The target is a DUF4258 domain-containing protein from Actinomycetota.

Target sequence: MPDRVVELLLTEAALDKLGARGISADEVAELLRNAYAVVRNPRAPTPGSRRLLIGRTNGGRCLTLVIEQTVEPTTWLTITGWESTEIERKLLSDR

Starting minibinder sequence: DPPPRVIAYEPGLSPEERARRGERFLEWILRRRARAIGGPISEEDARAILRMAEELQRELARAGFPLPPPAAARVLLRVLRR

Co-folded model of the target and the binder:
């Protein structure tokens, strides 16, 4: 029932967007090693394959990624991301 | 050995290097699927895994890891041989 995230693929486009915001691939990997939440994107419901992944880096930064499910259910593409808003941080802490 | 949980595109990789990363990832997923069957792999199972592998190959290409054809079949045959 809960969406499970085991693998993330970071495309060139995703790395460029994340890099412009000071977010590294290593930080994305840290999200998966710490507690995280996976939620539906509340702003614009996408086709059923996209989610928000909200988590913290080892340094405590809270990041939000847009992820899209591949044909392998536990493997997701990272589309973009940003430093979490206050609302997104609350979703992580309320999980 | 499992691949890293985050597989990131790196600028400057040659097409060969991108293909190797994509193939390693594809092989890992196919081995996991084959192990999940837990017994002899029927022709029906092999066909289903091949269809999934072809879809995943397309997704890998969009992610920057295109594989030369016929990658899905080649990798699956390697997985089934053990």
């Amino acid at each position: 029932m809960p969406d499970r995230v085991v693998e993330l693929l970071l495309t060139e486009a995703a790395l460029d967007k994340l890099g412009a915001r000071g977010i590294s691939a290593d930080e994305v990997a840290e999200l998966l090693r710490n507690a995280y939440a996976v939620v539906r994107n509340p702003r614009a419901p996408t086709p059923g394959s996209r989610r928000l992944l909200i988590g913290r880096t080892n340094g405590g930064r809270c990041l939000t990624l847009v992820i899209e499910q591949t044909v392998e259910p536990t493997t997701w593409l990272t589309i973009t991301g940003w430093e979490s808003t206050e609302i997104e941080r609350k979703l992580l802490s309320d999980r | 050995d499992p691949p890293p949980r985050v597989i990131a595109y790196e600028p400057g990789l040659s097409p060969e290097e991108r293909a190797r990363r994509g193939e390693r990832f594809l092989e890992w997923i196919l081995r996991r699927r084959a192990r999940a069957i837990g017994g002899p792999i029927s022709e029906e199972d092999a066909r289903a895994i091949l269809r999934m592998a072809e879809e995943l190959q397309r997704e890998l290409a969009r992610a920057g890891f295109p594989l030369p054809p016929p990658a899905a079949a080649r990798v699956l045959l390697r997985v089934l041989r053990r």

All structures and effects on binding described here are computed predictions rather than laboratory measurements.

## Trial 1: R5L and E59I

In a word, the predicted result of R5L with E59I is worse. In the parent, binder R5 sits on the first strand, packs against target L32 and hydrogen bonds to the backbone of target V5, V6 and L32. Leucine has no polar side chain and makes only main-chain bonds. On the binder's second helix, I59 touches target T70 and L77 but loses the glutamate's hydrogen bond to the V71 backbone. Either loss could account for the decline.

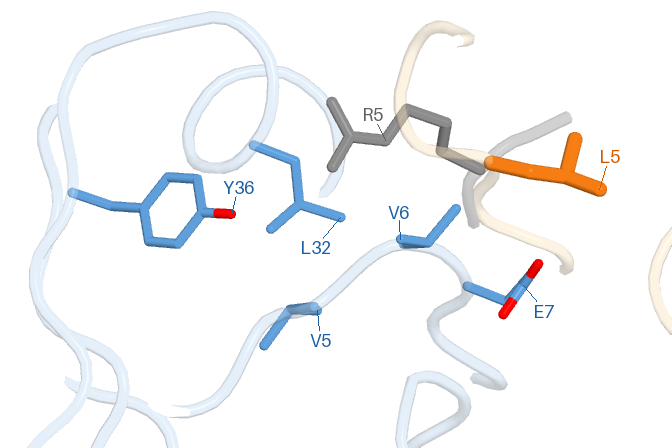
R5L beside target V5, V6 and L32, with the old side chain in gray, the new one in orange and target residues in blue. Here and below, any dashes link polar atoms that lie close in one sampled model; only those that persist from model to model count as bonds in the text.

## Trial 2: Y9F and R32V

Judged against the parent, Y9F with R32V confers greatly diminished predicted binding. The variant cannot be placed reliably on the target. In the parent, loop residue Y9 bonds to target L10 through its backbone, as phenylalanine also could. Binder R32, on the first helix, forms salt bridges with target E7 and E72 and a hydrogen bond with T74. Valine can replace none of these, making it the likelier cause, although neither mutation is tested alone.

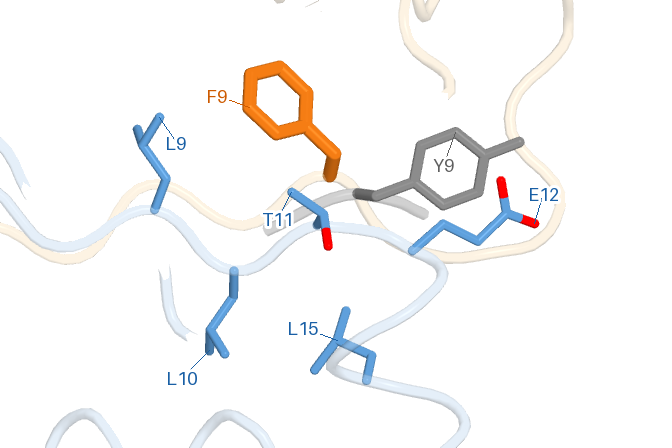
Y9F beside target L10, T11 and E12.

## Trial 3: R5H and Y9W

Against the target, the form carrying R5H and Y9W is predicted to perform worse than the parent. Binder H5 rests against target E7 without any of the arginine's hydrogen bonds. Binder W9 only grazes target L10, T11 and L15, and the backbone bond to L10 disappears. The binder's strand thus appears to loosen at both ends.

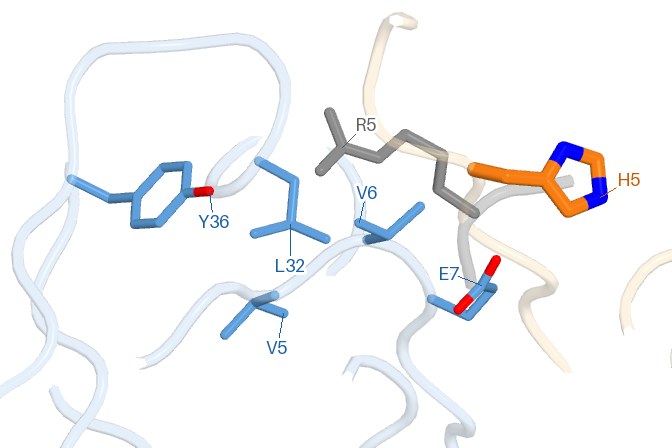
R5H beside target V5, V6, E7 and L32.

## Trial 4: A63L

With A63L, the predicted affinity of the binder for the target falls sharply. Binder A63, on the second helix, lies just within reach of target L9, T11, E12 and L77. The leucine variant yields no dependable model of the complex, suggesting that this space is too tight for a larger, branched side chain.

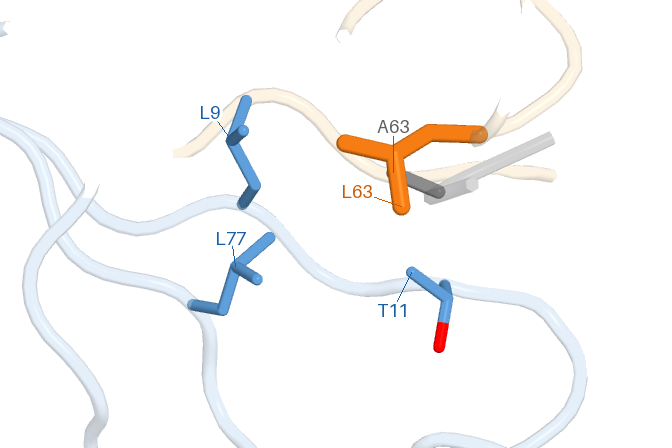
A63L beside target L9, T11 and L77.

## Trial 5: R5Y and I7N

Put briefly, the prediction for R5Y with I7N is much worse, and the binding arrangement becomes uncertain. In the parent, I7 pairs its backbone with target L8 and L10 and lays its side chain on L9. Asparagine is polar and less suited to a strand, while tyrosine cannot reproduce the hydrogen bonding of arginine, so both may contribute.

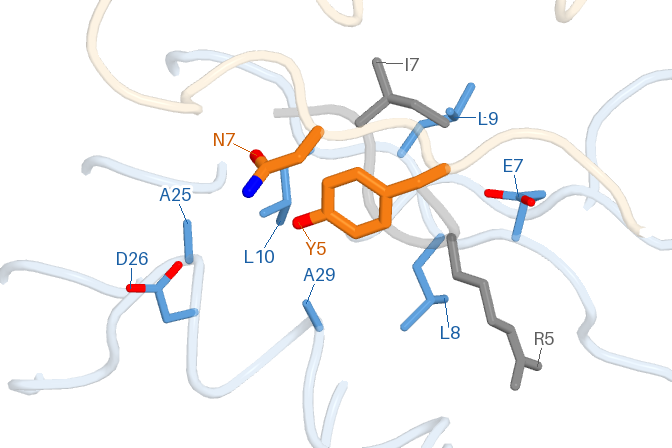
R5Y and I7N with target E7, L8, L9 and L10.

## Trial 6: I29V and A63L

Relative to the parent, I29V with A63L gives far weaker predicted binding, with no trustworthy placement on the target. Binder I29, on the first helix, ordinarily leans on target E72, and valine would shorten its reach. A63L is already very damaging alone, however, so little can be inferred about I29V.

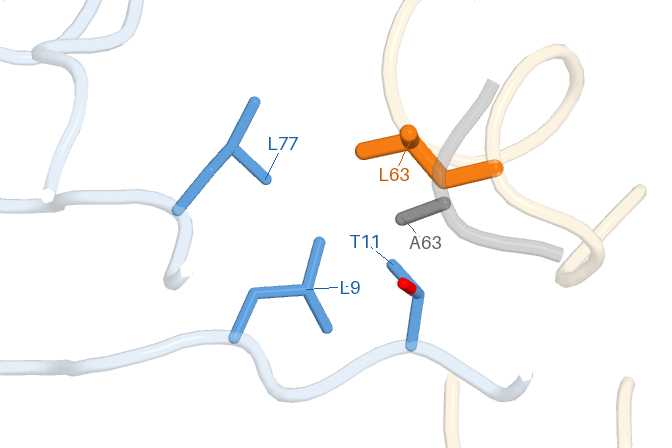
A63L, one of the paired mutations, near target L9, T11 and L77.

## Trial 7: A48E

The A48E form is predicted to perform better against the target than the parent. Neither alanine nor glutamate at this position on the binder's second helix makes a persistent contact with the target, so the contacts do not explain the gain. An effect on helix stability or surface charge is possible. A48E is carried forward.

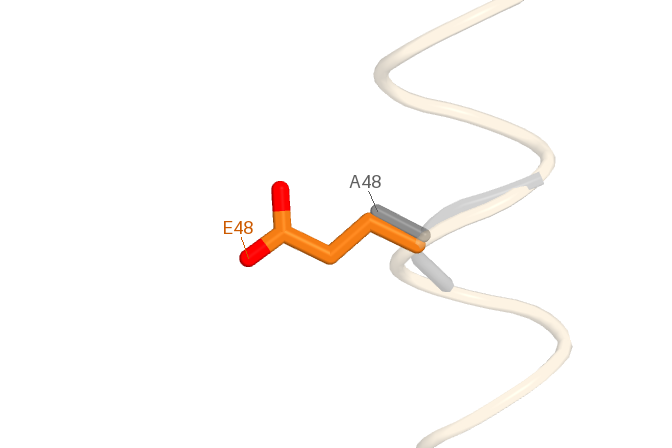
A48E, with no target residue close enough to be drawn.

## Trial 8: F25L and M52H

With F25L and M52H, the modelled affinity rises substantially. On the binder's first helix, F25 lies against target E7, L9 and T75, whereas the smaller leucine only brushes E7 and L9. On the second helix, H52 keeps the methionine's contact with target V71, and its polar ring adds packing and a hydrogen bond to E72.

Elsewhere, binder R5 exchanges its side-chain hydrogen bonds for a main-chain bond to target V6. The new bond to E72 and relief of crowding are both plausible benefits, which this trial cannot separate. Both mutations join the parent.

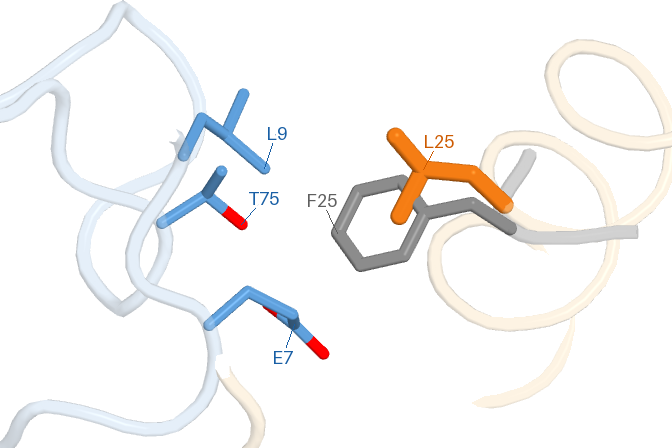
F25L beside target E7, L9 and T75.

## Trial 9: E59H and L60Y

In short, E59H with L60Y is predicted to be much worse. Binder H59 still touches target T70 but loses both the packing and the backbone hydrogen bond at V71. Binder L60 sits against the hydrophobic target residues L9 and L77; tyrosine keeps L9 but leaves L77 and bonds to E7. The binder shifts on the target, perhaps to accommodate the ring, and the new bond evidently does not compensate.

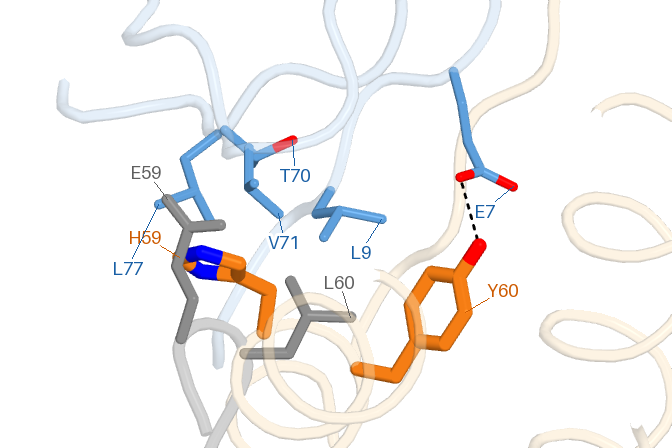
E59H and L60Y near target E7, L9, T70, V71 and L77, with the old binder laid onto the new pose.

## Trial 10: V6A

Judged against the parent, V6A confers essentially no change in predicted binding. On the binder's strand, valine contacts target L10, V28, A29 and L32, while alanine reaches only A29. The extra hydrophobic contacts therefore seem to add little net benefit. The parent is retained.

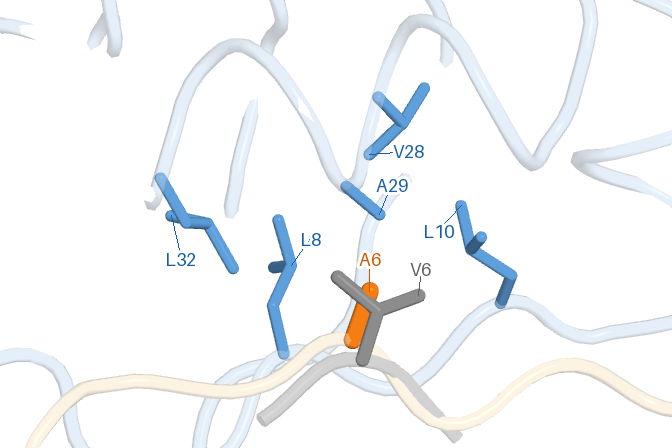
V6A beside target L10, V28, A29 and L32.

## Trial 11: P4F and I7Y

Against the target, the form with P4F and I7Y is expected to perform worse than the parent. Binder P4, in the loop before the strand, nestles against target V5, V6 and L32, whereas phenylalanine finds no lasting contact. Binder Y7 preserves the isoleucine's backbone bonds and its packing with target E7 and L9. This points toward the lost proline, though a cost from the tyrosine cannot be excluded.

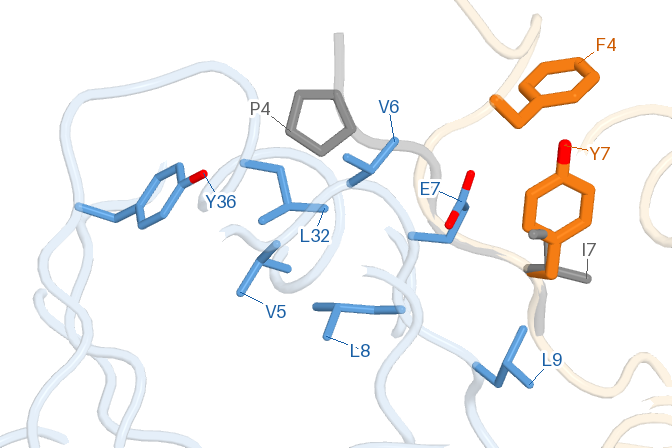
I7Y and P4F near target V5, V6, E7, L9 and L32.

## Trial 12: V6A and P69S

With V6A and P69S, the computed affinity rises. Binder A6 again touches only target A29, and loop position 69 has no stable target contact as either proline or serine. Binder Y9 loses its packing with target T11 and E12, but P11 now meets E12 and R18 forms a salt bridge to it. Since V6A alone is neutral, P69S probably helps indirectly, by itself or in combination. Both are carried forward.

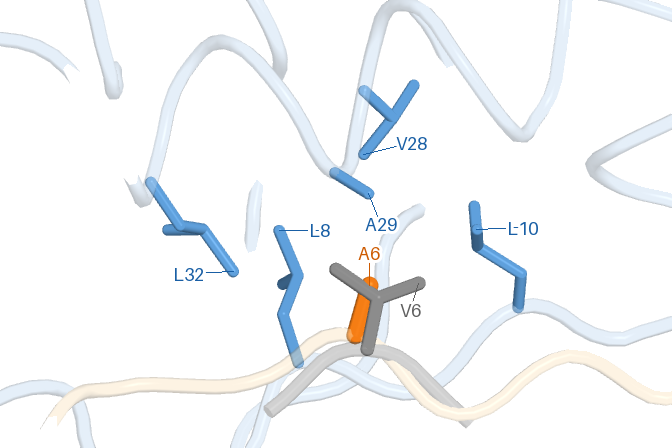
V6A, one of the paired mutations, near target L10, V28, A29 and L32.

## Trial 13: R33Y

The predicted verdict on R33Y is much worse. Binder R33, on the first helix, forms a salt bridge with target E72, and the tyrosine variant has no reliably modelled binding mode. A neutral ring cannot replace that charge pairing, which appears important even with binder R32 and H52 available to the same glutamate.

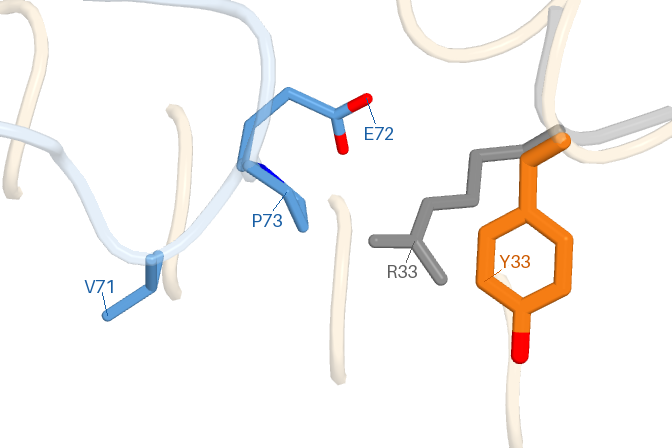
R33Y near target V71, E72 and P73, with the variant laid onto the earlier design's pose.

## Trial 14: R5E and F65Y

Compared with the parent, R5E with F65Y confers markedly poorer predicted binding. In a binder loop, Y65 keeps the phenylalanine's contacts with target L9, L10 and T11. Binder E5, however, loses the backbone bonds to target V6 and L8, and binder I7 loses its bond to L8 and its packing with L9. Repulsion between the new glutamate and target E7 may peel the strand away, although F65Y could share the blame.

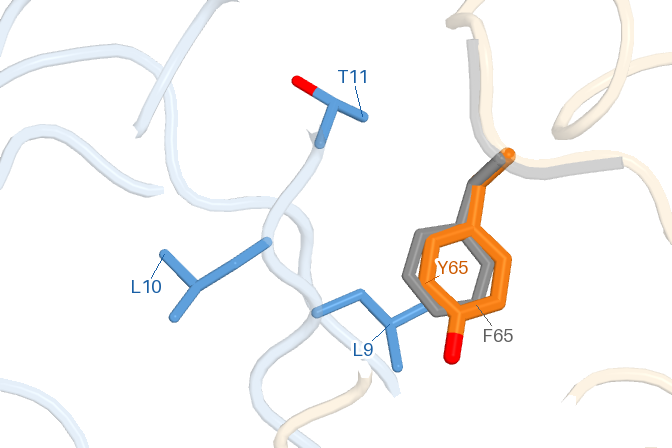
F65Y beside target L9, L10 and T11.

## Trial 15: L60Y

The L60Y form is predicted to perform far worse against the target than the parent. Leucine fits against target L9 and L77, while tyrosine leaves the binder's position unresolved. The mutation is thus harmful without E59H, probably because a long ring with a polar tip suits this compact hydrophobic site poorly.

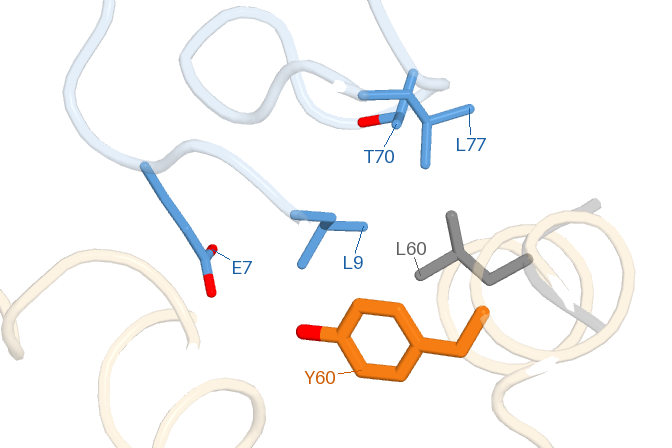
L60Y beside target E7, L9, T70 and L77.

## Trial 16: L25F

With L25F, which restores the starting residue, the predicted affinity falls steeply. Phenylalanine keeps the leucine's contacts with target E7 and L9 and adds T75, but binder R32 loses its hydrogen bond to T75. The ring may crowd the arginine's polar network. This reversal supports a contribution from F25L in trial 8, while leaving that of M52H unknown.

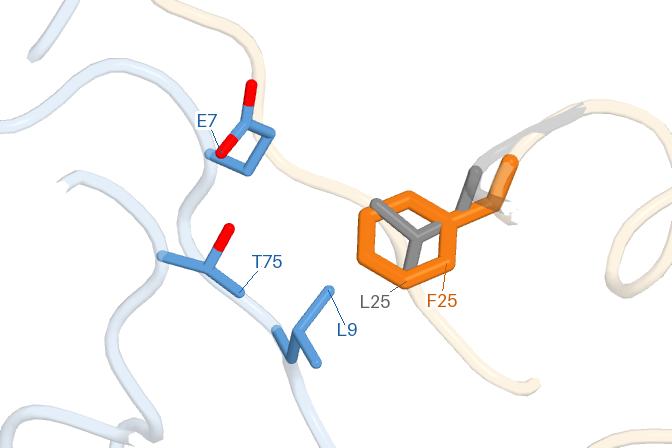
L25F beside target E7, L9 and T75.

## Trial 17: E59R

Summed up, the prediction for E59R is much worse. Binder E59 lies against target T70 and V71 and hydrogen bonds to the V71 backbone, whereas arginine holds no consistent contact. A carboxylate can accept a bond from a backbone amide and an arginine side chain cannot, which plausibly explains the loss. Isoleucine and histidine also lose this bond in the earlier paired trials.

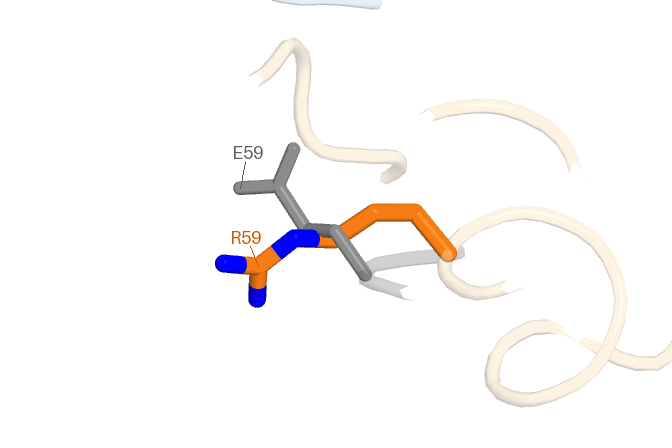
E59R, with the old binder laid onto the new pose and no target residue close enough to be drawn.

## The resulting design and the target's preferences

The best design is that of trial 12, which carries V6A, F25L, A48E, M52H and P69S. Its interface is modelled with confidence, and it is predicted to bind far better than the starting design.

Final sequence: DPPPRAIAYEPGLSPEERARRGERLLEWILRRRARAIGGPISEEDAREILRHAEELQRELARAGFPLPSPAAARVLLRVLRR

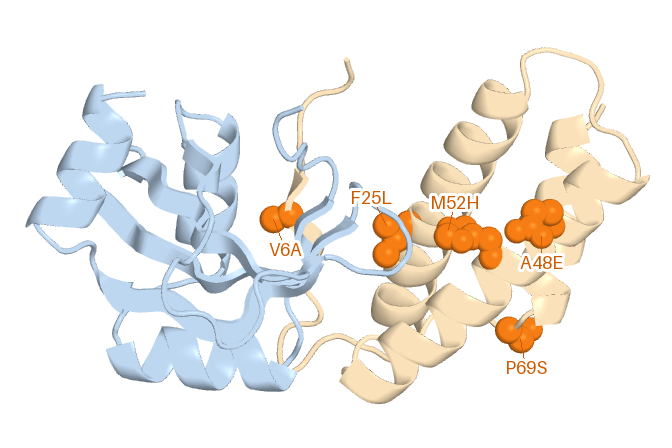
The final complex, with the target in pale blue, the binder in pale orange and side chains that differ from the start as orange spheres.

The predictions favor a binder that pairs its backbone, at positions 5, 7 and 9, with target V6, L8 and L10. Binder P4, R5, I7 and Y9 are best retained, though the evidence for each comes from paired mutations. Alanine suffices at binder position 6.

Around target L9 and L77, the favored side chains are nonpolar and modest in size: leucine at binder positions 25 and 60 and alanine at 63, with F65 alongside. Enlarging any of the first three is strongly unfavorable in the variants tried, even where it adds a contact.

The target's acidic residues appear to want positive or hydrogen-bonding partners: binder R32 for E7 and E72, R33 and H52 for E72, and R18 for E12. The backbone of target V71 is instead best served by glutamate at binder position 59. Away from the interface, binder E48 and probably S69 help for reasons the contacts do not reveal. The predictions argue chiefly against removing the arginines facing E72, reversing the charge at binder position 59, disturbing the strand pairing and adding bulk over the target's hydrophobic patch.